The target is the RES domain protein from Marinomonas: MKLFRLCRTEFADTAFDGYGARTYGGRWNPKGSSCVYLGESKSVCLLETVVHLHDASALDQFAMLSIEVPDDLILKFPEDALPKSWQAYPAPQELADLGAEWLDSQASLILLVPSVISGDYCALLNPNHPRCKEFTSLAQREAFRIDQRLVQKV

The starting nanobody, numbered sequentially along its chain: DVQLVESGGGLVQAGGSLRLSCAASGFTFSDYGMYWGRQAPGKGREWVSDIFPGSDEAYYASSVKGRFTISRDNAKNTLYLQMNNLKPEDTALYYCVKIEYLSPWLDDHVWGQGTQVTVSS

Backbone model:
């Protein structure tokens, strides 16, 4: 499966370290747990990134990265196990607890989870998984071009 | 404007110690995670150690664990790196880094100008 991540071009070497998520926590990881958030598509990455930018013109400094992960290292979170409030803001602690259980188990490199923004899938990557660097070291830069209508104001 | 000014680098013999400092301004220092990165000659930038906002909780790269100690003084807006038992492979330009965004989707960071550490045998 091909999975995607946006990052500033100059920081591509640390794109899969998960330090932002570890420092602040995320919807699916508690503080103190390293986790990398990937998109199933370039569009998911773009949507999840742009909502946090003060100025979308900054996207000119970003690169789209991809990794290829074999299906036997991918688990999908069962949709019938989602807590009722899983889409809430702020994110319910239950989601971070579920993500921590997966991270600690090392049952897979990737856990597919639904995106609250797009309704498509995000992919959580466990950077502490024994095989993580085998695939992240082969990351590729994707052809990625921002349409000027996305960075234009009004 | 965010400013990060590193100091305390220099030339030291192997086995020696240095203490790096980073003076931060232009933001509420205690609200942000901070880290030290480094860049050895001819290599990419790498993470060394980070510290959580408003806490003593810290993490280290395996290459420096047990030798380096990160700390912060939120009253002085200052980040520190105590480096002990220095090795020639620790030779690098050391950067103070502010984690810019409160999102797991962004690893974009604000970097200082760096302070040079050179470890001779």
């Amino acid at each position: 499966m091909k999975l995607f991540r946006l990052c500033r071009t100059e920081f591509a070497d640390t794109a899969f370290d998960g330090y932002g998520a570890r420092t602040y926590g995320g919807r699916w990881n508690p503080k103190g747990s390293s986790c990398v958030y990937l998109g199933e598509s370039k569009s998911v990455c773009l949507l999840e990134t742009v909502v946090h930018l003060h100025d979308a013109s900054a996207l000119d400094q970003f690169a789209m990265l991809s990794i290829e992960v074999p299906d036997d290292l991918i688990l999908k979170f069962p949709e019938d196990a989602l807590p009722k409030s899983w889409q809430a803001y702020p994110a319910p602690q239950e989601l971070a607890d579920l993500g921590a259980e997966w991270l600690d188990s090392q049952a897979s490199l990737i856990l597919l989870v639904p995106s609250v923004i797009s309704g498509d899938y995000c992919a959580l990557l466990n950077p502490n998984h024994p095989r993580c660097k085998e695939f992240t070291s082969l990351a590729q830069r994707e052809a990625f071009r921002i349409d000027q209508r996305l960075v234009q104001k009004v | 404007d965010v400013q990060l000014v590193e100091s305390g680098g220099g030339l030291v013999q192997a086995g020696g110690s240095l203490r790096l400092s980073c003076a931060a301004s232009g933001f509420t220092f205690s609200d942000y995670g901070m880290y030290w990165g480094r860049q050895a000659p001819g290599k990419g930038r790498e993470w060394v150690s980070d510290i959580f906002p408003g806490s003593d909780e810290a993490y280290y790269a395996s290459s420096v664990k047990g030798r380096f100690t990160i700390s912060r003084d939120n009253a002085k807006n200052t980040l520190y790196l105590q480096m002990n038992n220095l090795k020639p492979e620790d030779t690098a330009l050391y950067y103070c880094v502010k984690i810019e965004y409160l999102s797991p989707w962004l690893d974009d960071h604000v970097w200082g100008q760096g302070t040079q550490v050179t470890v001779s045998s």

All structures here are predicted, and all changes in binding are computed from them rather than measured.

## Mutant 1: Phe52Leu

In the starting nanobody, the first template, Phe52 of CDR2 rests against target Thr23 and Lys31. What does Phe52Leu do?

Predicted binding is essentially unchanged, and the template stays. The mutant's pose is uncertain, but an aromatic ring seems dispensable here.

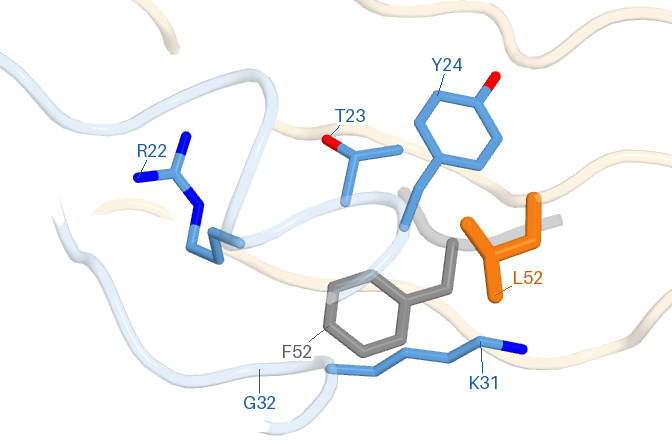
Phe52Leu, with the old side chain in gray, the new one in orange, and target residues including Thr23 and Lys31 in blue. The close-ups each come from a single predicted structure, whose polar contacts are dashed; a bond that most other predictions lack is treated as absent in the text.

## Mutant 2: Ile99Arg

Ile99 in CDR3 touches target Thr23 and Tyr24. How does Ile99Arg, which adds length and positive charge, fare?

It comes out about level in the prediction, so isoleucine stays. Arginine cannot be placed reliably, though its flexible hydrocarbon stem might substitute for isoleucine.

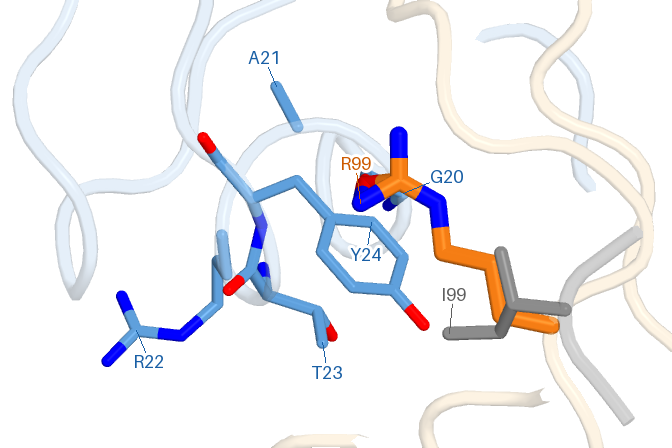
Ile99Arg with target Arg22, Thr23 and Tyr24.

## Mutant 3: Ile99Trp

What if Ile99Trp instead brings a double ring to the position touching target Thr23 and Tyr24?

Predicted binding is reduced, and the edit is dropped. No dependable pose emerges. Since arginine is tolerated, rigid bulk is a likelier problem than length.

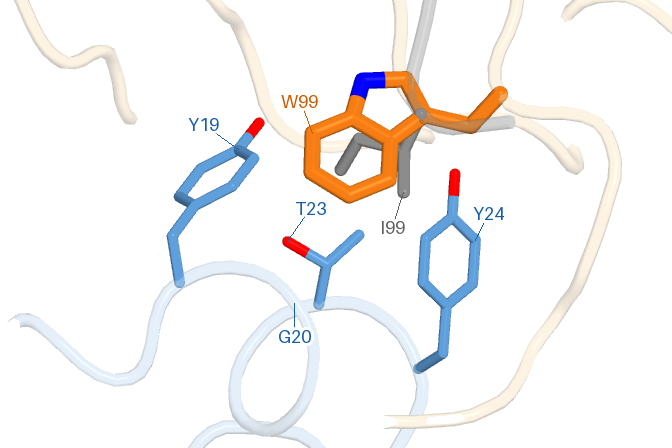
Ile99Trp with target Tyr19, Thr23 and Tyr24.

## Mutant 4: Trp105Phe

Trp105 in CDR3 sits among target Tyr37, Leu38, Gly39, Cys45, Glu48 and Cys122, and hydrogen-bonds to Glu48. What follows from Trp105Phe?

The edit is predicted to stabilize the complex, and this mutant becomes the template. Phe105 gives up that hydrogen bond but still touches target Tyr37, Leu38, Glu48 and Cys122, and its backbone bonds to target Arg5. Nearby contacts shift, with binder Ile99 gaining a backbone hydrogen bond to target Tyr24. The smaller ring may let the loop settle better.

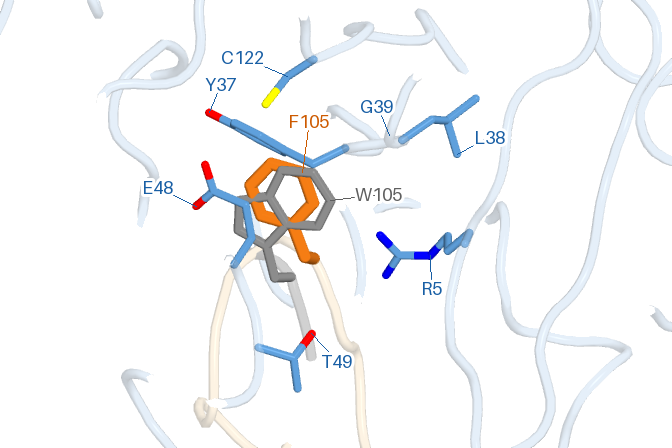
Trp105Phe with target Tyr37, Leu38, Glu48 and Cys122.

## Mutant 5: Phe105Gln

Binder Phe105 now lies against target Tyr37, Leu38, Glu48 and Cys122. How does a polar amide, through Phe105Gln, compare?

It falls far behind in the prediction, and phenylalanine stays. The new contacts are uncertain, but glutamine probably cannot replace the ring's broad nonpolar surface.

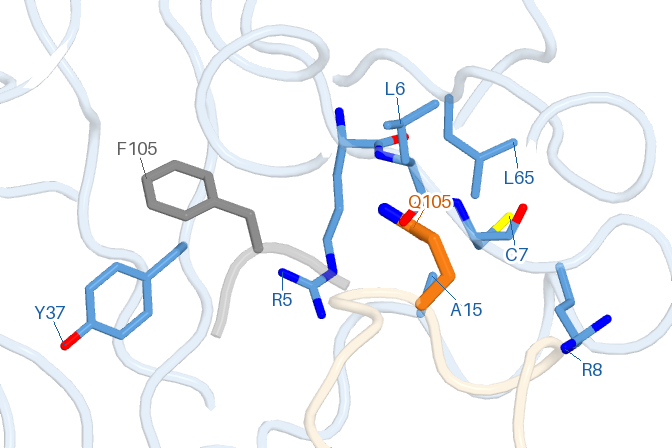
Phe105Gln laid onto the template's pose, with target Arg5, Leu6 and Tyr37.

## Mutant 6: Asp107Leu

Asp107 in CDR3 forms a salt bridge with target Arg5. What is the effect of Asp107Leu?

The result is a large predicted loss, so the template keeps aspartate. Although the model settles on no firm pose, leucine cannot form a salt bridge, and losing that charge pair is the likely cost.

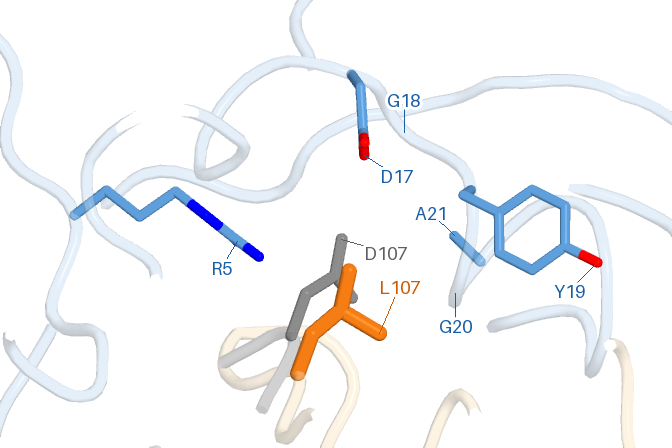
Asp107Leu with target Arg5, Asp17 and Gly20.

## Mutant 7: Phe52Trp

In the current template, binder Phe52 touches target Arg22 and Thr23. Does enlarging the ring with Phe52Trp matter?

By the model, the mutant is about as likely to bind, and it is not carried forward. Trp52 meets target Lys31 and Gly32 instead, while binder Phe105 loses its backbone bond to target Arg5. With leucine also tolerated, position 52 seems to accept nonpolar side chains of several sizes.

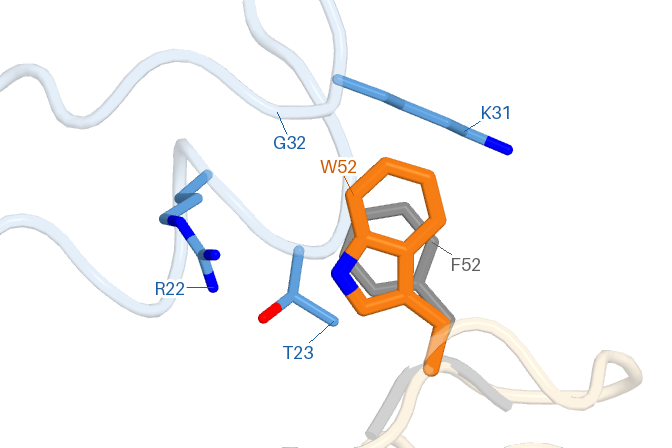
Phe52Trp with target Arg22, Thr23, Lys31 and Gly32.

## Mutant 8: Phe105Asp

What happens when Phe105Asp replaces the binder ring that contacts target Tyr37, Leu38, Glu48 and Cys122?

Predicted binding is greatly reduced, and the template stands. There is no trustworthy pose, but aspartate would likely sacrifice nonpolar packing, as glutamine would, and could also repel target Glu48.

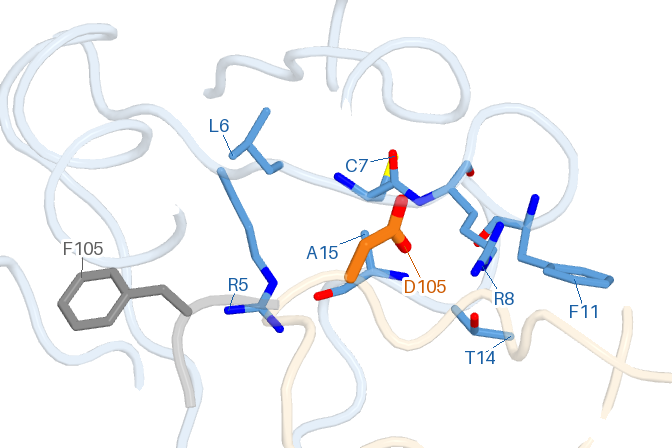
Phe105Asp laid onto the template's pose, with target Arg5, Leu6, Cys7 and Arg8.

## Mutant 9: Glu100Gln

Glu100 in CDR3 has no consistent contact with the target. What comes of Glu100Gln, which keeps its shape and removes its charge?

A large predicted gain makes this mutant the template. Gln100 only grazes target Tyr24. Binder framework residue Arg45 gains contact with target Asp13, and binder Phe105 loses its backbone bond to target Arg5. These changes hardly explain so large an effect. Perhaps a neutral amide costs less to shield from water near the interface.

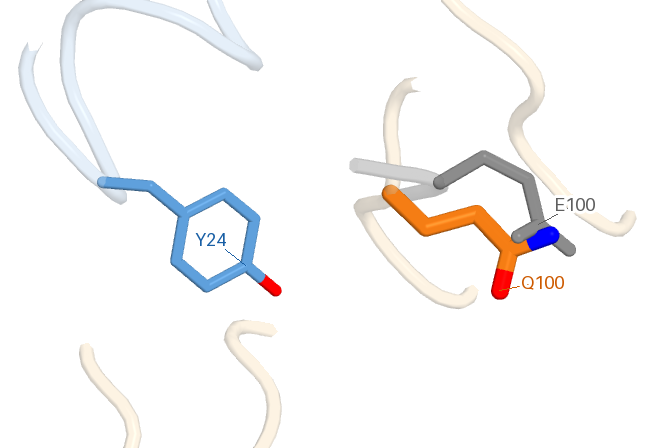
Glu100Gln with target Tyr24.

## Mutant 10: Leu106Ile

Leu106 in CDR3 nestles against target Leu6, Cys7, Thr49 and Phe62. Does moving its branch point with Leu106Ile make a difference?

The mutant comes out behind in the prediction, so leucine stays. Ile106 loses target Cys7 while keeping the other partners. Binder Leu102 also leaves target Phe62, binder Ser103 loses its hydrogen bond to target Thr49, and binder Arg45 parts from target Asp13. Branching closer to the backbone may disturb how the loop sits.

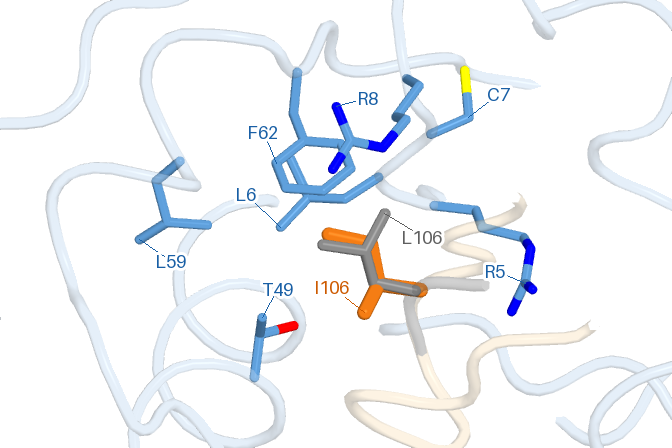
Leu106Ile with target Leu6, Cys7, Thr49 and Phe62.

## Mutant 11: Gln100Ile

Binder Gln100 just brushes target Tyr24. How does the nonpolar edit Gln100Ile fare?

It is predicted to destabilize the complex and is set aside. Ile100 finds no lasting partner. Among several shifts, binder Arg45 and Ile99 lose contact with target Asp13 and Thr23, respectively, and binder Asp107 nears the like-charged target Asp17. The cause is unclear, but position 100 seems to prefer a side chain that is polar as well as neutral.

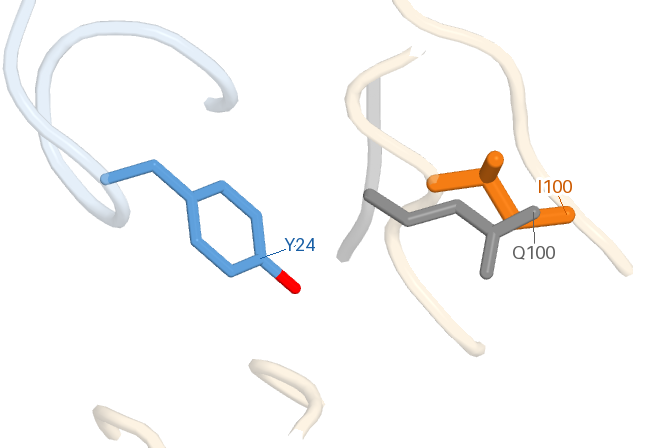
Gln100Ile with target Tyr24.

## Mutant 12: Tyr101Gln

Tyr101 in CDR3 touches target Gly20 and Tyr24 and hydrogen-bonds to the backbone of target Gly25. What does Tyr101Gln change?

Predicted binding is improved, and the edit joins the template. Gln101 keeps the Gly20 and Tyr24 contacts without the Gly25 bond. Binder Phe105 gains a backbone-to-backbone hydrogen bond with target Leu6, although binder Asp107 moves near target Asp17. A slimmer side chain may help the loop align with the target strand that carries Leu6.

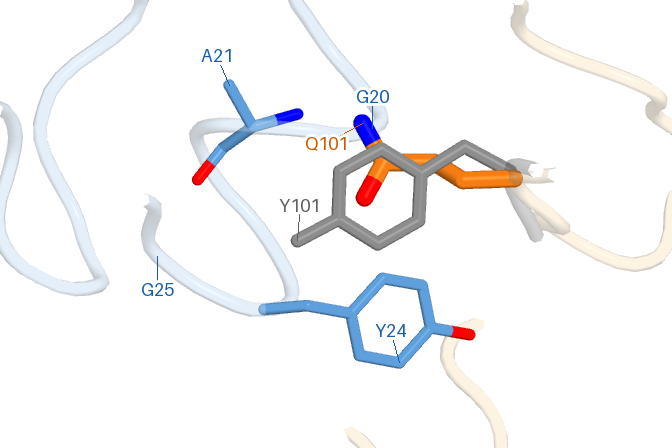
Tyr101Gln with target Gly20, Tyr24 and Gly25.

## Mutant 13: Asp50Tyr

Asp50 in CDR2 makes a salt bridge with target Arg22. How does Asp50Tyr compare?

This mutant is less likely to bind, by the model, so aspartate remains. Tyr50 lies against target Tyr19 and Thr23 and hydrogen-bonds to the latter, while binder Phe52 and Leu106 lose contact with target Thr23 and Thr49, respectively. The new interactions, including hydrogen bonds elsewhere, apparently fail to repay the lost salt bridge and packing.

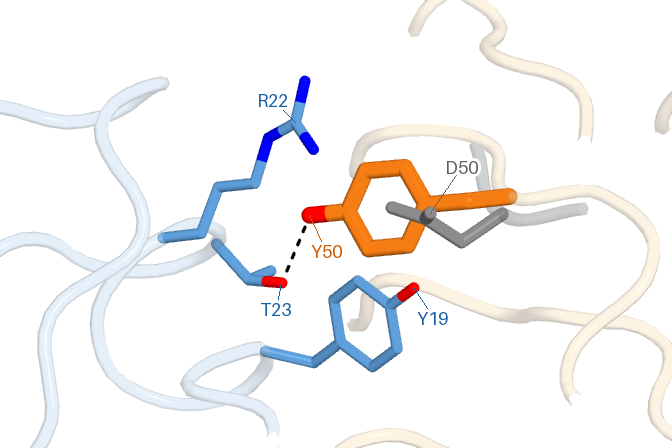
Asp50Tyr with target Tyr19, Arg22 and Thr23.

## Mutant 14: Pro104Asp

Pro104 in CDR3 rests on target Tyr37, and its backbone hydrogen-bonds to target Arg5. What results from Pro104Asp?

Predicted binding is about the same, and the template keeps proline. Asp104 preserves both interactions and adds a hydrogen bond to the backbone of target Arg27. Binder Asp107 moves away from target Asp17, but binder Phe105 loses its bond to target Leu6. These changes plausibly cancel.

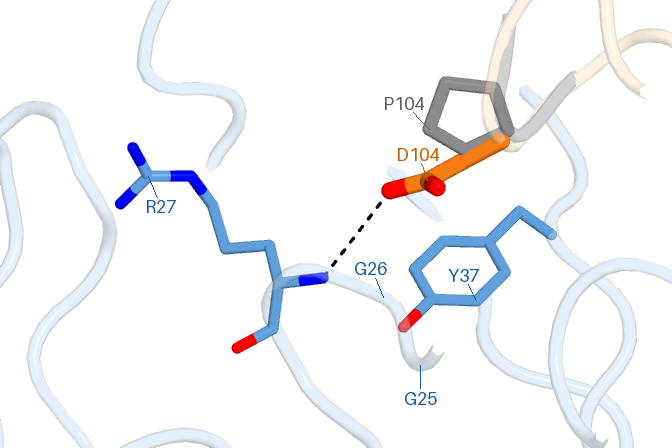
Pro104Asp with target Arg27 and Tyr37.

## Mutant 15: Gly33Tyr

Gly33 in CDR1 hydrogen-bonds through its backbone to target Tyr24. What happens when Gly33Tyr gives it a side chain?

The predicted loss is large, and glycine stays. Tyr33 contacts target Thr23 and Tyr24, but the backbone bond disappears. Binder Phe52 also loses target Thr23, and binder Arg45 loses a backbone bond to target Asp13. Glycine probably permits a close approach that the ring obstructs.

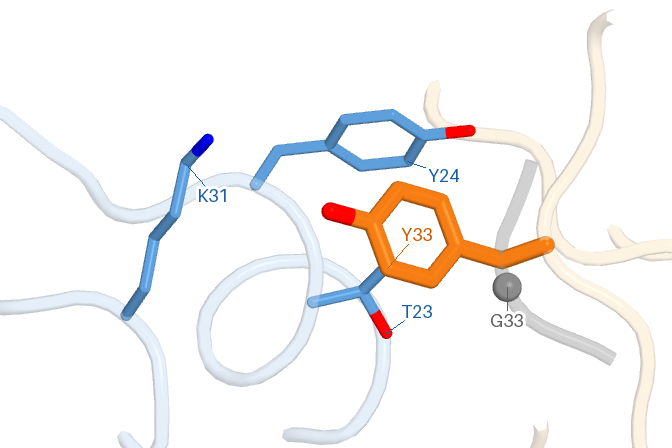
Gly33Tyr with target Thr23, Tyr24 and Lys31.

## What the predictions favor

The best design carries Glu100Gln, Tyr101Gln and Trp105Phe. It has a confidently modelled interface and comes out far ahead of the start in the prediction.

Its sequence: DVQLVESGGGLVQAGGSLRLSCAASGFTFSDYGMYWGRQAPGKGREWVSDIFPGSDEAYYASSVKGRFTISRDNAKNTLYLQMNNLKPEDTALYYCVKIQQLSPFLDDHVWGQGTQVTVSS

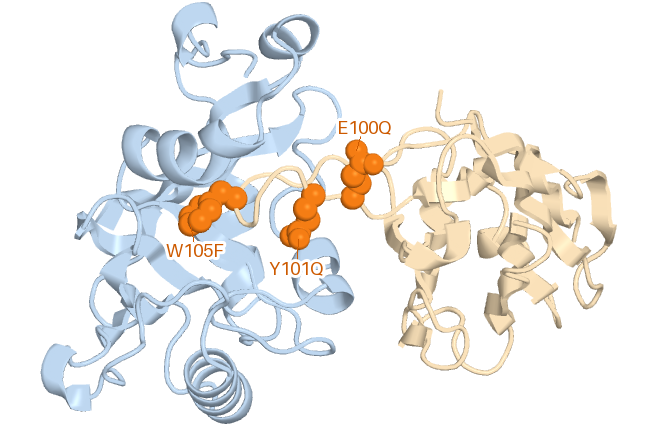
The final complex, with the target pale blue, the binder pale orange, and the side chains changed by Glu100Gln, Tyr101Gln and Trp105Phe as orange spheres.

CDR3 carries most of the modelled interface. The predictions favor phenylalanine at binder position 105, against target Tyr37, Leu38 and Cys122, and leucine at 106, against target Leu6, Cys7 and Phe62. They favor aspartate at binder positions 107 and 50, paired with target Arg5 and Arg22. Near target Tyr24, they prefer neutral, polar glutamine at binder positions 100 and 101, and glycine at 33. Binder positions 52 and 104 tolerate the alternatives tried, and 99 accepts isoleucine or arginine.

By the model, a binder should avoid trading either of those salt bridges for packing, placing bulky rings at 33 or 99, branching near the backbone at 106, or putting a polar or acidic side chain at 105.